# Changing an antibody Fv against surfactant protein B

The target is surfactant protein B from Strongyloidea, possibly a single domain of it.

Target sequence: MIDCCVVEVILNDVRGDFHYNFSHVTPNQLLAKLYYECDQNLAGPANEECHHIAKDNLMLIYTDLQAGKGAYFICQQLNLC

Starting Fv, numbered sequentially along each chain: VH: DVQLQESGPSLVKPSQTLSLTCSVTGDSLTNKYWSWIRKFPGNRLEYMGFVSYSGDTYYNPSLKSRISITRDTSKNQYYLDLNSVTTEDTATYYCANKNGEYWGQGTLVTVSA VL: DIVLTQSPATLSVTPGNSVSLSCRASQSIEQLLHWYQQKSHESPRLLIKYGFVLQSGIPSRFSGSGSGTDFTLSINSVETEDFGMYFCQQSRSNFPTFGGGTKLEIK

The predicted pose of the binder on its target:
Amino acid sequence: MIDCCVVEVILNDVRGDFHYNFSHVTPNQLLAKLYYECDQNLAGPANEECHHIAKDNLMLIYTDLQAGKGAYFICQQLNLC
Amino acid sequence: DVQLQESGPSLVKPSQTLSLTCSVTGDSLTNKYWSWIRKFPGNRLEYMGFVSYSGDTYYNPSLKSRISITRDTSKNQYYLDLNSVTTEDTATYYCANKNGEYWGQGTLVTVSA
Amino acid sequence: DIVLTQSPATLSVTPGNSVSLSCRASQSIEQLLHWYQQKSHESPRLLIKYGFVLQSGIPSRFSGSGSGTDFTLSINSVETEDFGMYFCQQSRSNFPTFGGGTKLEIK
């Protein structure tokens, strides 16, 4: 079961990898990076859940990141905190 | 620079336990997931299992009754034990990180009477 | 179980020509498909992750496309060092699995 702490780590890794600038990031590039972070941090059923969360909420995460929202805010929007 | 190296016997008799060591340099075992993968004659690859940064293990269901993956973080090594081997376990065995970025050179293990 | 079917089993090509290798999944794996190359006497080498992301150090003549169930690895202008085995691998399910491979050989 994925919780806020894990998703916050993943989102912060994503933000850092794009240097906190999402103006030139496409949704597909974001999804690939989210999947990469899932695979780096998780395995088994938790990783499958991570992939589902990333895919199902991609546009919410994308628009929040483009608006400069932080990882904790996004985790709250996802109802994980 | 992450490097992995397999070591262990190249010949194992049927019904014995195949035991291999992967030595990791350039990264800590606690920073990644680490895996064992094998290639059979005929070029078929099989993902055998992996161990998490915290020591949890994940095994291929087809091997679950026979496989054990363990680690020693003080030596930065992780291990494969495959019990009750048959000639069908003859393969080249690789260690790698789970995401496939770093691989050992591989070691051929032949199971023969 | 997610089965990956690679086709063709063997592909013969003259260096300089372009090729496409197919990987088909038995059910949707979204973009969770990865490509490896394995030359004789070498370890597998990661080429592409997540359908299209070219890995560091991999020549730009390699590219990946597809999503869902149908995936393609393309090699533009094959070079002699490209001959060998190519495998796809999925990470959608609880445990990774590989396709059966495609052998790329000189025509």

All structures and binding outcomes here come from computation, not from experiment.

## VL N94R

VL Asn94, in CDR-L3, rests against target Gly44 and Glu48, and its backbone hydrogen-bonds to Glu48. For the N94R variant, the predicted strength of binding shrinks sharply.

The Fv can no longer be placed reliably on the target. Arginine might seem a natural partner for a glutamate, but it is probably too long for this spot. The starting design remains the parent, the best design so far.

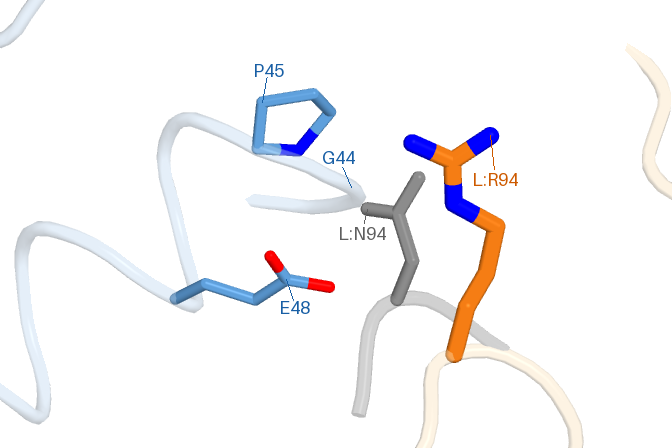
VL N94R near target Gly44, Pro45 and Glu48, with the old side chain gray, the new one orange and target residues blue. These views use one predicted model apiece and draw its polar contacts as dashes; only those that persist from model to model count as bonds in the text.

## VL L32A, S91A and N94R

This variant combines N94R with changes at VL Leu32, which packs against target Tyr35 and His51, and VL Ser91, which grazes target Asp39 and His51. The resulting interface is predicted to bind far worse.

No convincing bound arrangement emerges. Since N94R does that alone, the effect of the alanines cannot be read here. None of these changes is kept.

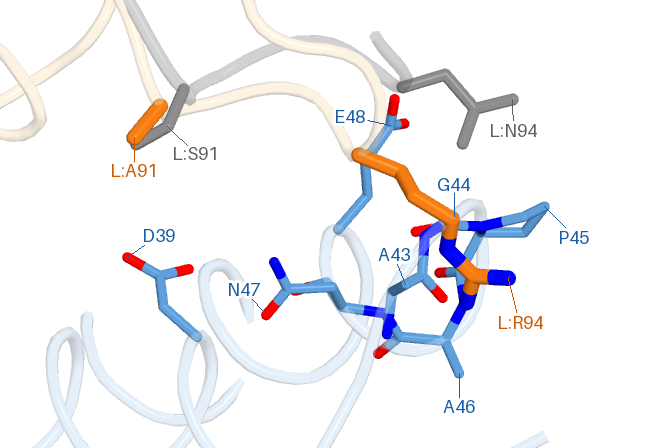
VL N94R and S91A, overlaid on the parent's pose, near target Asp39 and the stretch from Ala43 to Glu48.

## VL L32T

Here VL Leu32, the CDR-L1 residue lying against target Tyr35 and His51, is changed on its own. L32T is expected to make the Fv a much looser binder than the parent.

The modelled complex is too uncertain to assign contacts. Threonine is shorter, more polar and branched near the backbone, so it probably cannot cover those rings as leucine does. Leucine stays.

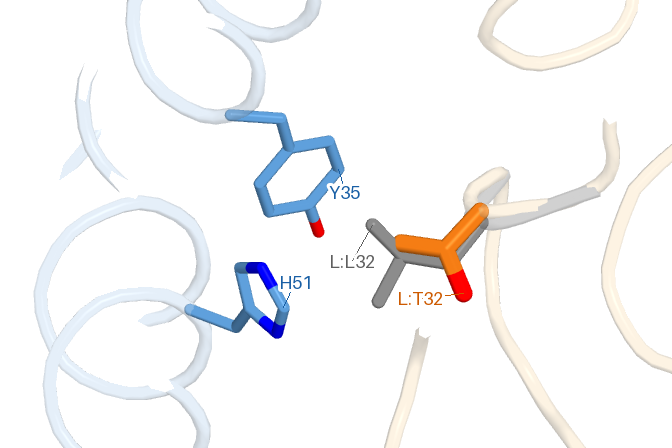
VL L32T, overlaid on the parent's pose, beside target Tyr35 and His51.

## VH Y53K

VH Tyr53, in CDR-H2, only brushes target Asn41. The prediction for Y53K: affinity-enhancing.

The lysine hydrogen-bonds to the backbone of target Gln40. Carbonyls near the end of a helix often lack partners, and a flexible side chain tipped with an amine can plausibly reach one that a stiff ring cannot. This variant becomes the parent.

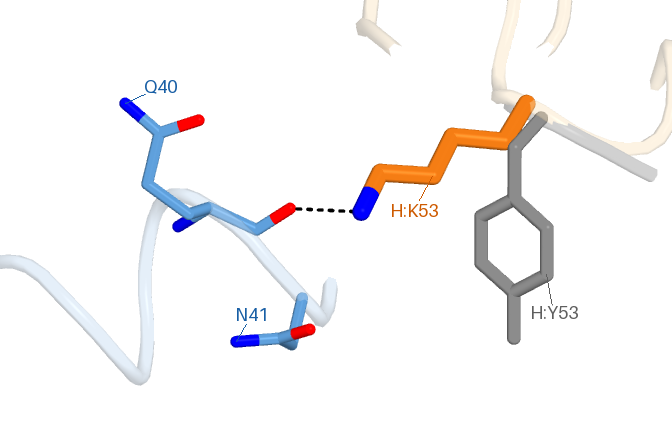
VH Y53K beside target Gln40 and Asn41.

## VH Y33N with VL E30R and R92Y

In the parent, VH Tyr33 of CDR-H1 lies against target Asn41, Leu42 and Ala43. VL Glu30 hydrogen-bonds to target Tyr35, and VL Arg92 to target His52. Together, the changes make the Fv bind far worse in the prediction.

No dependable binding position is found, and the blame cannot be divided. One possibility is that VL Arg30 repels nearby target Lys55. The parent is unchanged.

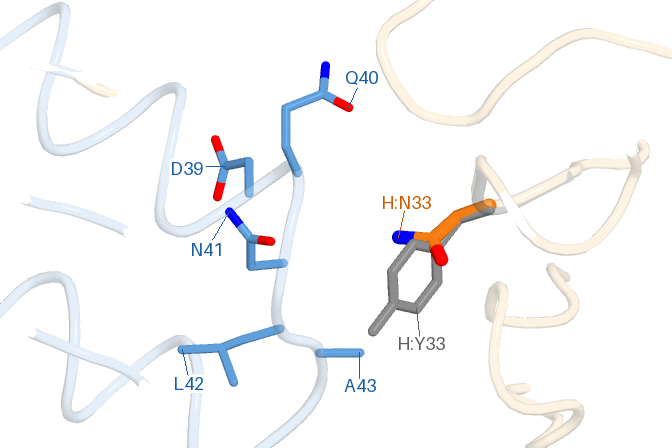
VH Y33N, overlaid on the parent's pose, beside target Asp39 through Ala43.

## VH Y33F

This change removes just the hydroxyl from VH Tyr33, which sits against target Asn41, Leu42 and Ala43. With Y33F, the Fv is predicted to bind the target more tightly.

Phenylalanine keeps those contacts and also packs against target Gln40. The tyrosine hydroxyl may be awkward to accommodate here, or costly to strip of water. Y33F is carried forward alongside Y53K.

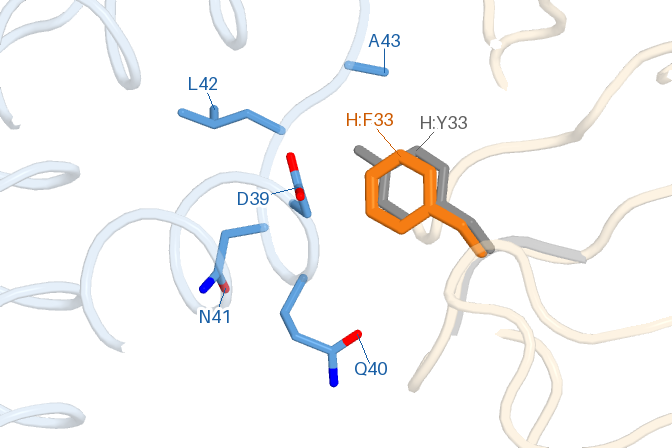
VH Y33F beside target Gln40, Asn41, Leu42 and Ala43.

## VH K98R

VH Lys98, in CDR-H3, donates a hydrogen bond to the backbone of target Asp39. For the K98R variant, predicted binding strength persists at about the parent's level.

Arginine keeps that bond and also reaches the backbone of target Leu42. Either long, positive donor seems to serve, and the added bond brings no clear benefit. Lysine is retained.

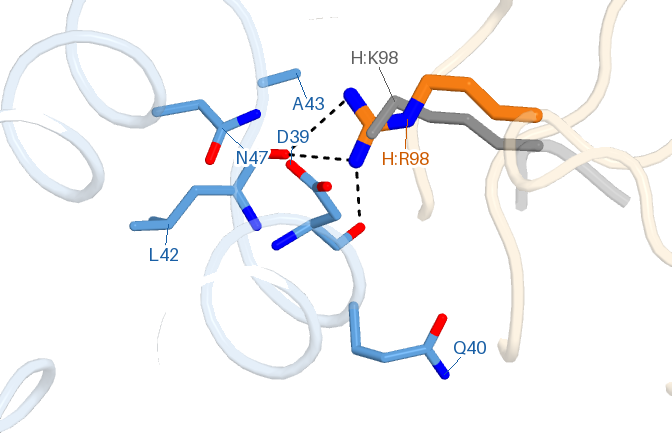
VH K98R near target Asp39, Gln40 and Leu42.

## VH F33Y with VL R92K and S93G

VH Phe33, packed along target Gln40 through Ala43, reverts to tyrosine. In CDR-L3, VL Arg92 has only glancing contact with target Glu48, His51 and His52, and VL Ser93 with Glu48. For this variant, the modelled interface binds worse.

The tyrosine keeps the packing and hydrogen-bonds to the backbone of target Asn41 and Leu42, while VL Tyr50 gains a bond to the backbone of target Tyr35. VL Lys92 and Gly93 merely skim target Glu48. These contacts do not explain the loss. Undoing Y33F may contribute, as may a floppier loop with glycine. The parent stands.

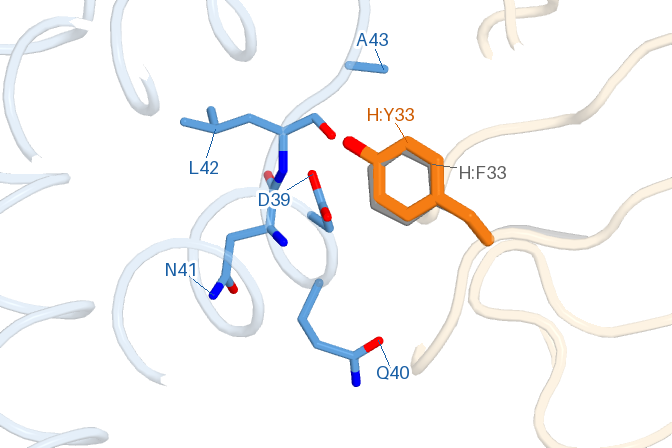
VH F33Y beside target Asp39 through Ala43.

## VH K53S, K98T and N99Y

All three old residues make hydrogen bonds: VH Lys53 to target Asn41 and the Gln40 backbone, VH Lys98 to the target Asp39 backbone, and VH Asn99 to target Gln40. The changes are predicted to make a far looser binder than the parent.

VH Ser53 and Thr98 have no lasting contact, and VH Tyr99 leans on target Tyr36 instead. The short side chains probably cannot span the gap that the lysines bridge, though no single change is isolated. The variant is dropped.

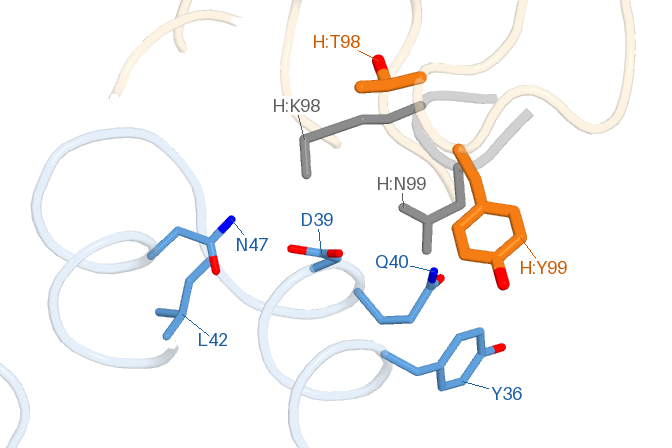
VH N99Y and K98T near target Tyr36, Asp39 and Gln40.

## VH K32R

VH Lys32 lies in CDR-H1 but makes no consistent contact with the target. The computed verdict on K32R: affinity-neutral.

Arginine does not engage the target either, so presumably there is little for this conservative swap to affect. It is not kept.

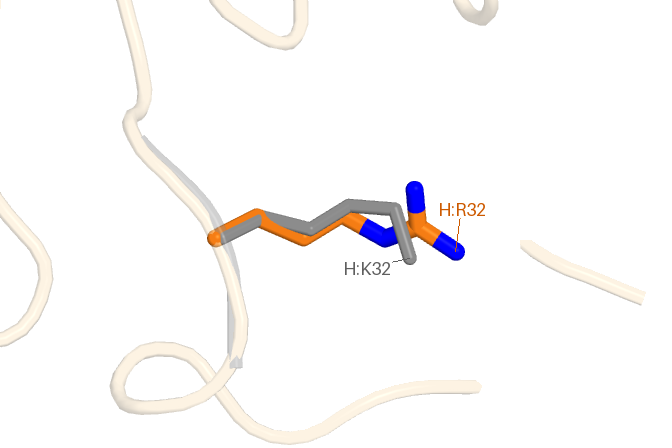
VH K32R, with no target residue close enough to be drawn.

## VL N94D

VL Asn94, against target Gly44 and Glu48, now becomes an acid of nearly the same shape. N94D leaves the Fv binding about as before in the prediction.

Aspartate keeps the Gly44 contact and the bond from its own backbone to Glu48, although it brings a like charge close to that glutamate. VL Tyr50 also gains a bond to the backbone of target Tyr35. Set beside N94R, this suggests that size matters more than charge here. The parent keeps asparagine.

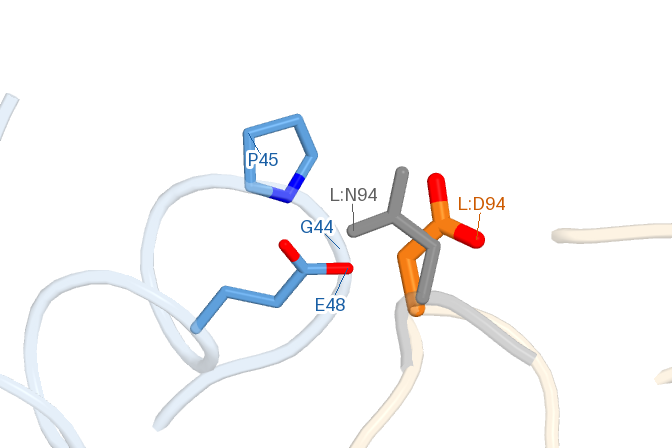
VL N94D beside target Gly44, Pro45 and Glu48.

## VL L32Y

This change puts an aromatic ring where VL Leu32 meets target Tyr35 and His51. With L32Y, the Fv is expected to bind far more loosely.

The complex has no well-defined arrangement. Tyrosine may crowd a space that threonine underfills, and both add polarity, which points to a need for a medium-sized hydrophobic residue. Leucine again stays.

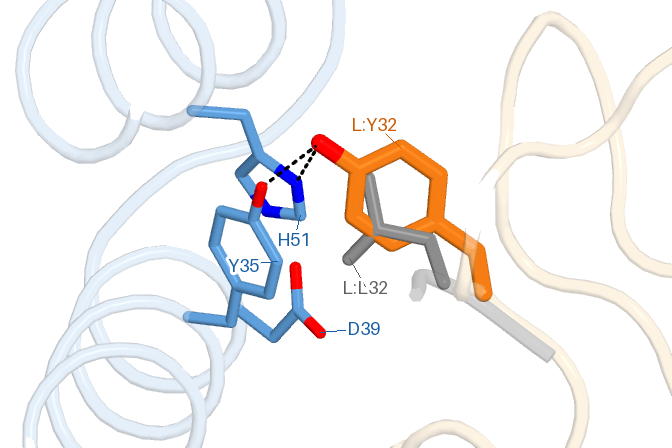
VL L32Y near target Tyr35, Asp39 and His51.

## VH S28P with VL Q31M and N94D

VH Ser28, in CDR-H1, has no stable contact, VL Gln31 in CDR-L1 just reaches target Tyr35, and VL Asn94 adjoins target Gly44 and Glu48. For this variant, predicted binding strength holds roughly steady.

VH Pro28 stays out of the interface, and VL Asp94 behaves as before, with the same added bond from VL Tyr50. VL Met31 settles onto target Leu31, Ala32 and Tyr35. That new packing yields no net gain, and the contacts do not show why. Nothing is carried forward.

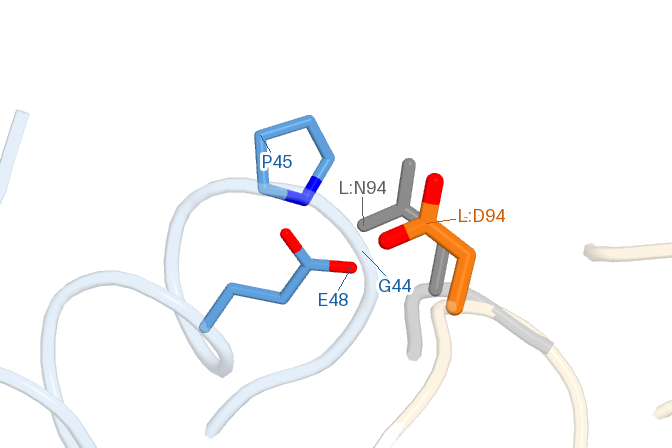
VL N94D in the combined variant, beside target Gly44, Pro45 and Glu48.

## VH N99L with VL E30D and Q31I

VH Asn99, in CDR-H3, hydrogen-bonds to target Gln40. VL Glu30 hydrogen-bonds to target Tyr35, which VL Gln31 touches only lightly. The prediction for this set: strongly affinity-enhancing.

VH Leu99 packs against target Tyr36, Asp39 and Gln40, and VL Ile31 covers target Leu31, Ala32 and Tyr35. VL Asp30 keeps the Tyr35 bond, packs against target Tyr35 and Lys55, and forms a salt bridge with that lysine. VH Lys98 also gains a bond to the backbone of target Leu42.

Burying more of the helix face and pairing charges beside it probably both help, but the credit belongs to the set. It becomes the parent.

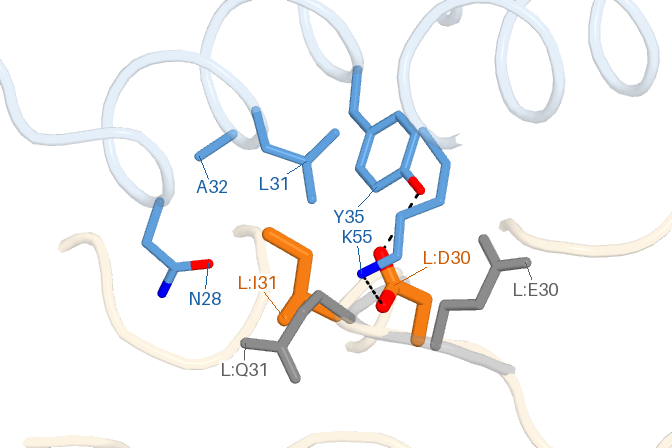
VL E30D and Q31I near target Leu31, Ala32, Tyr35 and Lys55.

## VH F33S

This change removes the ring of VH Phe33, which lies along target Gln40 through Ala43. As computed, F33S makes the Fv bind about the same as the parent.

Serine makes no sustained contact, and VH Lys53 loses its bond to the target Gln40 backbone, so the contacts do not account for the tolerance. Perhaps the rest of the interface now compensates, or Y33F helped mainly by clearing the hydroxyl from the ring's tip. Phenylalanine is retained.

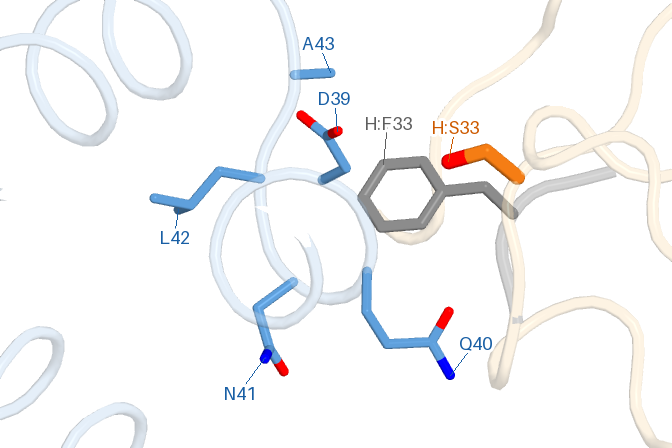
VH F33S beside target Asp39 through Ala43.

## VH F50I and L99Y with VL Y50R

VH Phe50, in CDR-H2, touches target Ala43, and VH Leu99 covers target Tyr36, Asp39 and Gln40. VL Tyr50, in CDR-L2, lies across target Ala32, Tyr35 and Tyr36 and hydrogen-bonds to Asp39. With these changes, the Fv is predicted to bind much more loosely.

VH Ile50 loses contact, and VH Tyr99 packs only against target Tyr36. VL Arg50 keeps the packing partners but bonds to the backbone of target Ala32 instead of to Asp39. VH Lys53 loses its bond to target Asn41 and VL Phe52 comes off target Gln29 and Ala32, although VL Arg92 gains a bond to target His52. Such scattered effects suggest that the Fv shifts, with no single change clearly responsible. The parent stands.

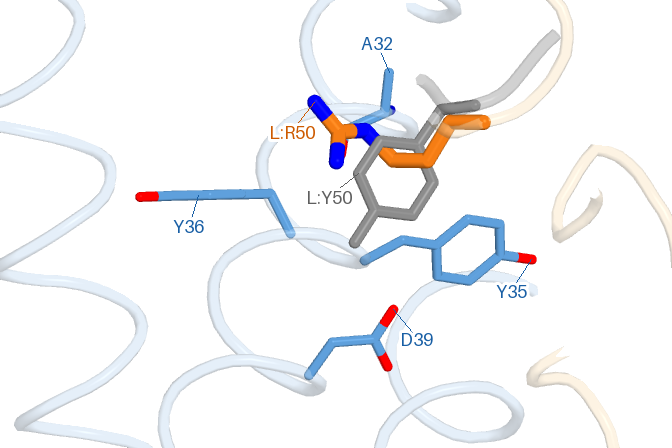
VL Y50R beside target Ala32, Tyr35, Tyr36 and Asp39.

## The best design

The best design carries VH Y33F, Y53K and N99L with VL E30D and Q31I. It is predicted to bind far better than the starting Fv, and its interface is modelled with confidence.

Final sequence: VH: DVQLQESGPSLVKPSQTLSLTCSVTGDSLTNKFWSWIRKFPGNRLEYMGFVSKSGDTYYNPSLKSRISITRDTSKNQYYLDLNSVTTEDTATYYCANKLGEYWGQGTLVTVSA VL: DIVLTQSPATLSVTPGNSVSLSCRASQSIDILLHWYQQKSHESPRLLIKYGFVLQSGIPSRFSGSGSGTDFTLSINSVETEDFGMYFCQQSRSNFPTFGGGTKLEIK

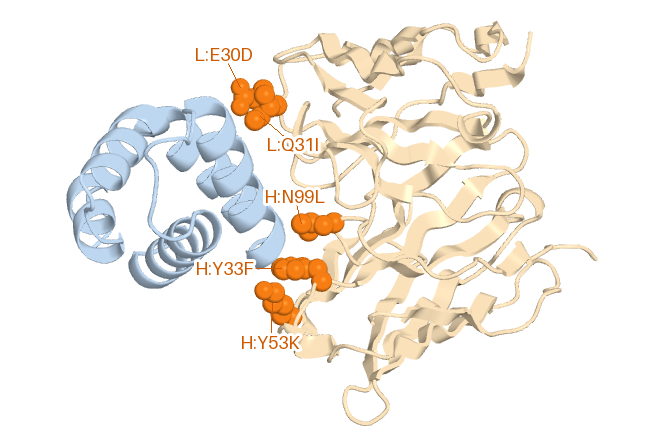
The whole final complex, with the target pale blue, the Fv pale orange and side chains that differ from the start as orange spheres.

## What this target wants

The predictions favor hydrophobic cover on the target helix bearing Ala32, Tyr35 and Tyr36. VL Ile31, Leu32, Tyr50 and Phe52 supply it, together with VH Leu99. The evidence is firmest for VL Leu32, where threonine and tyrosine each cause a large predicted loss. VH Leu99, VL Ile31 and the short acid at VL 30, facing target Lys55, are supported only as a group.

Where that helix ends, at target Asp39 through Leu42, the predictions favor long, positive donors to the backbone: lysine at VH 53, and lysine or arginine at VH 98. At VH 33 they prefer phenylalanine to tyrosine, though serine is tolerated in the best design. VL 94 suits a compact asparagine or aspartate.

They argue against arginine at VL 94, despite the neighboring target Glu48. Shortening the lysines at VH 53 and 98 or putting tyrosine at VH 99 also looks unfavorable, though those changes appear only in combinations.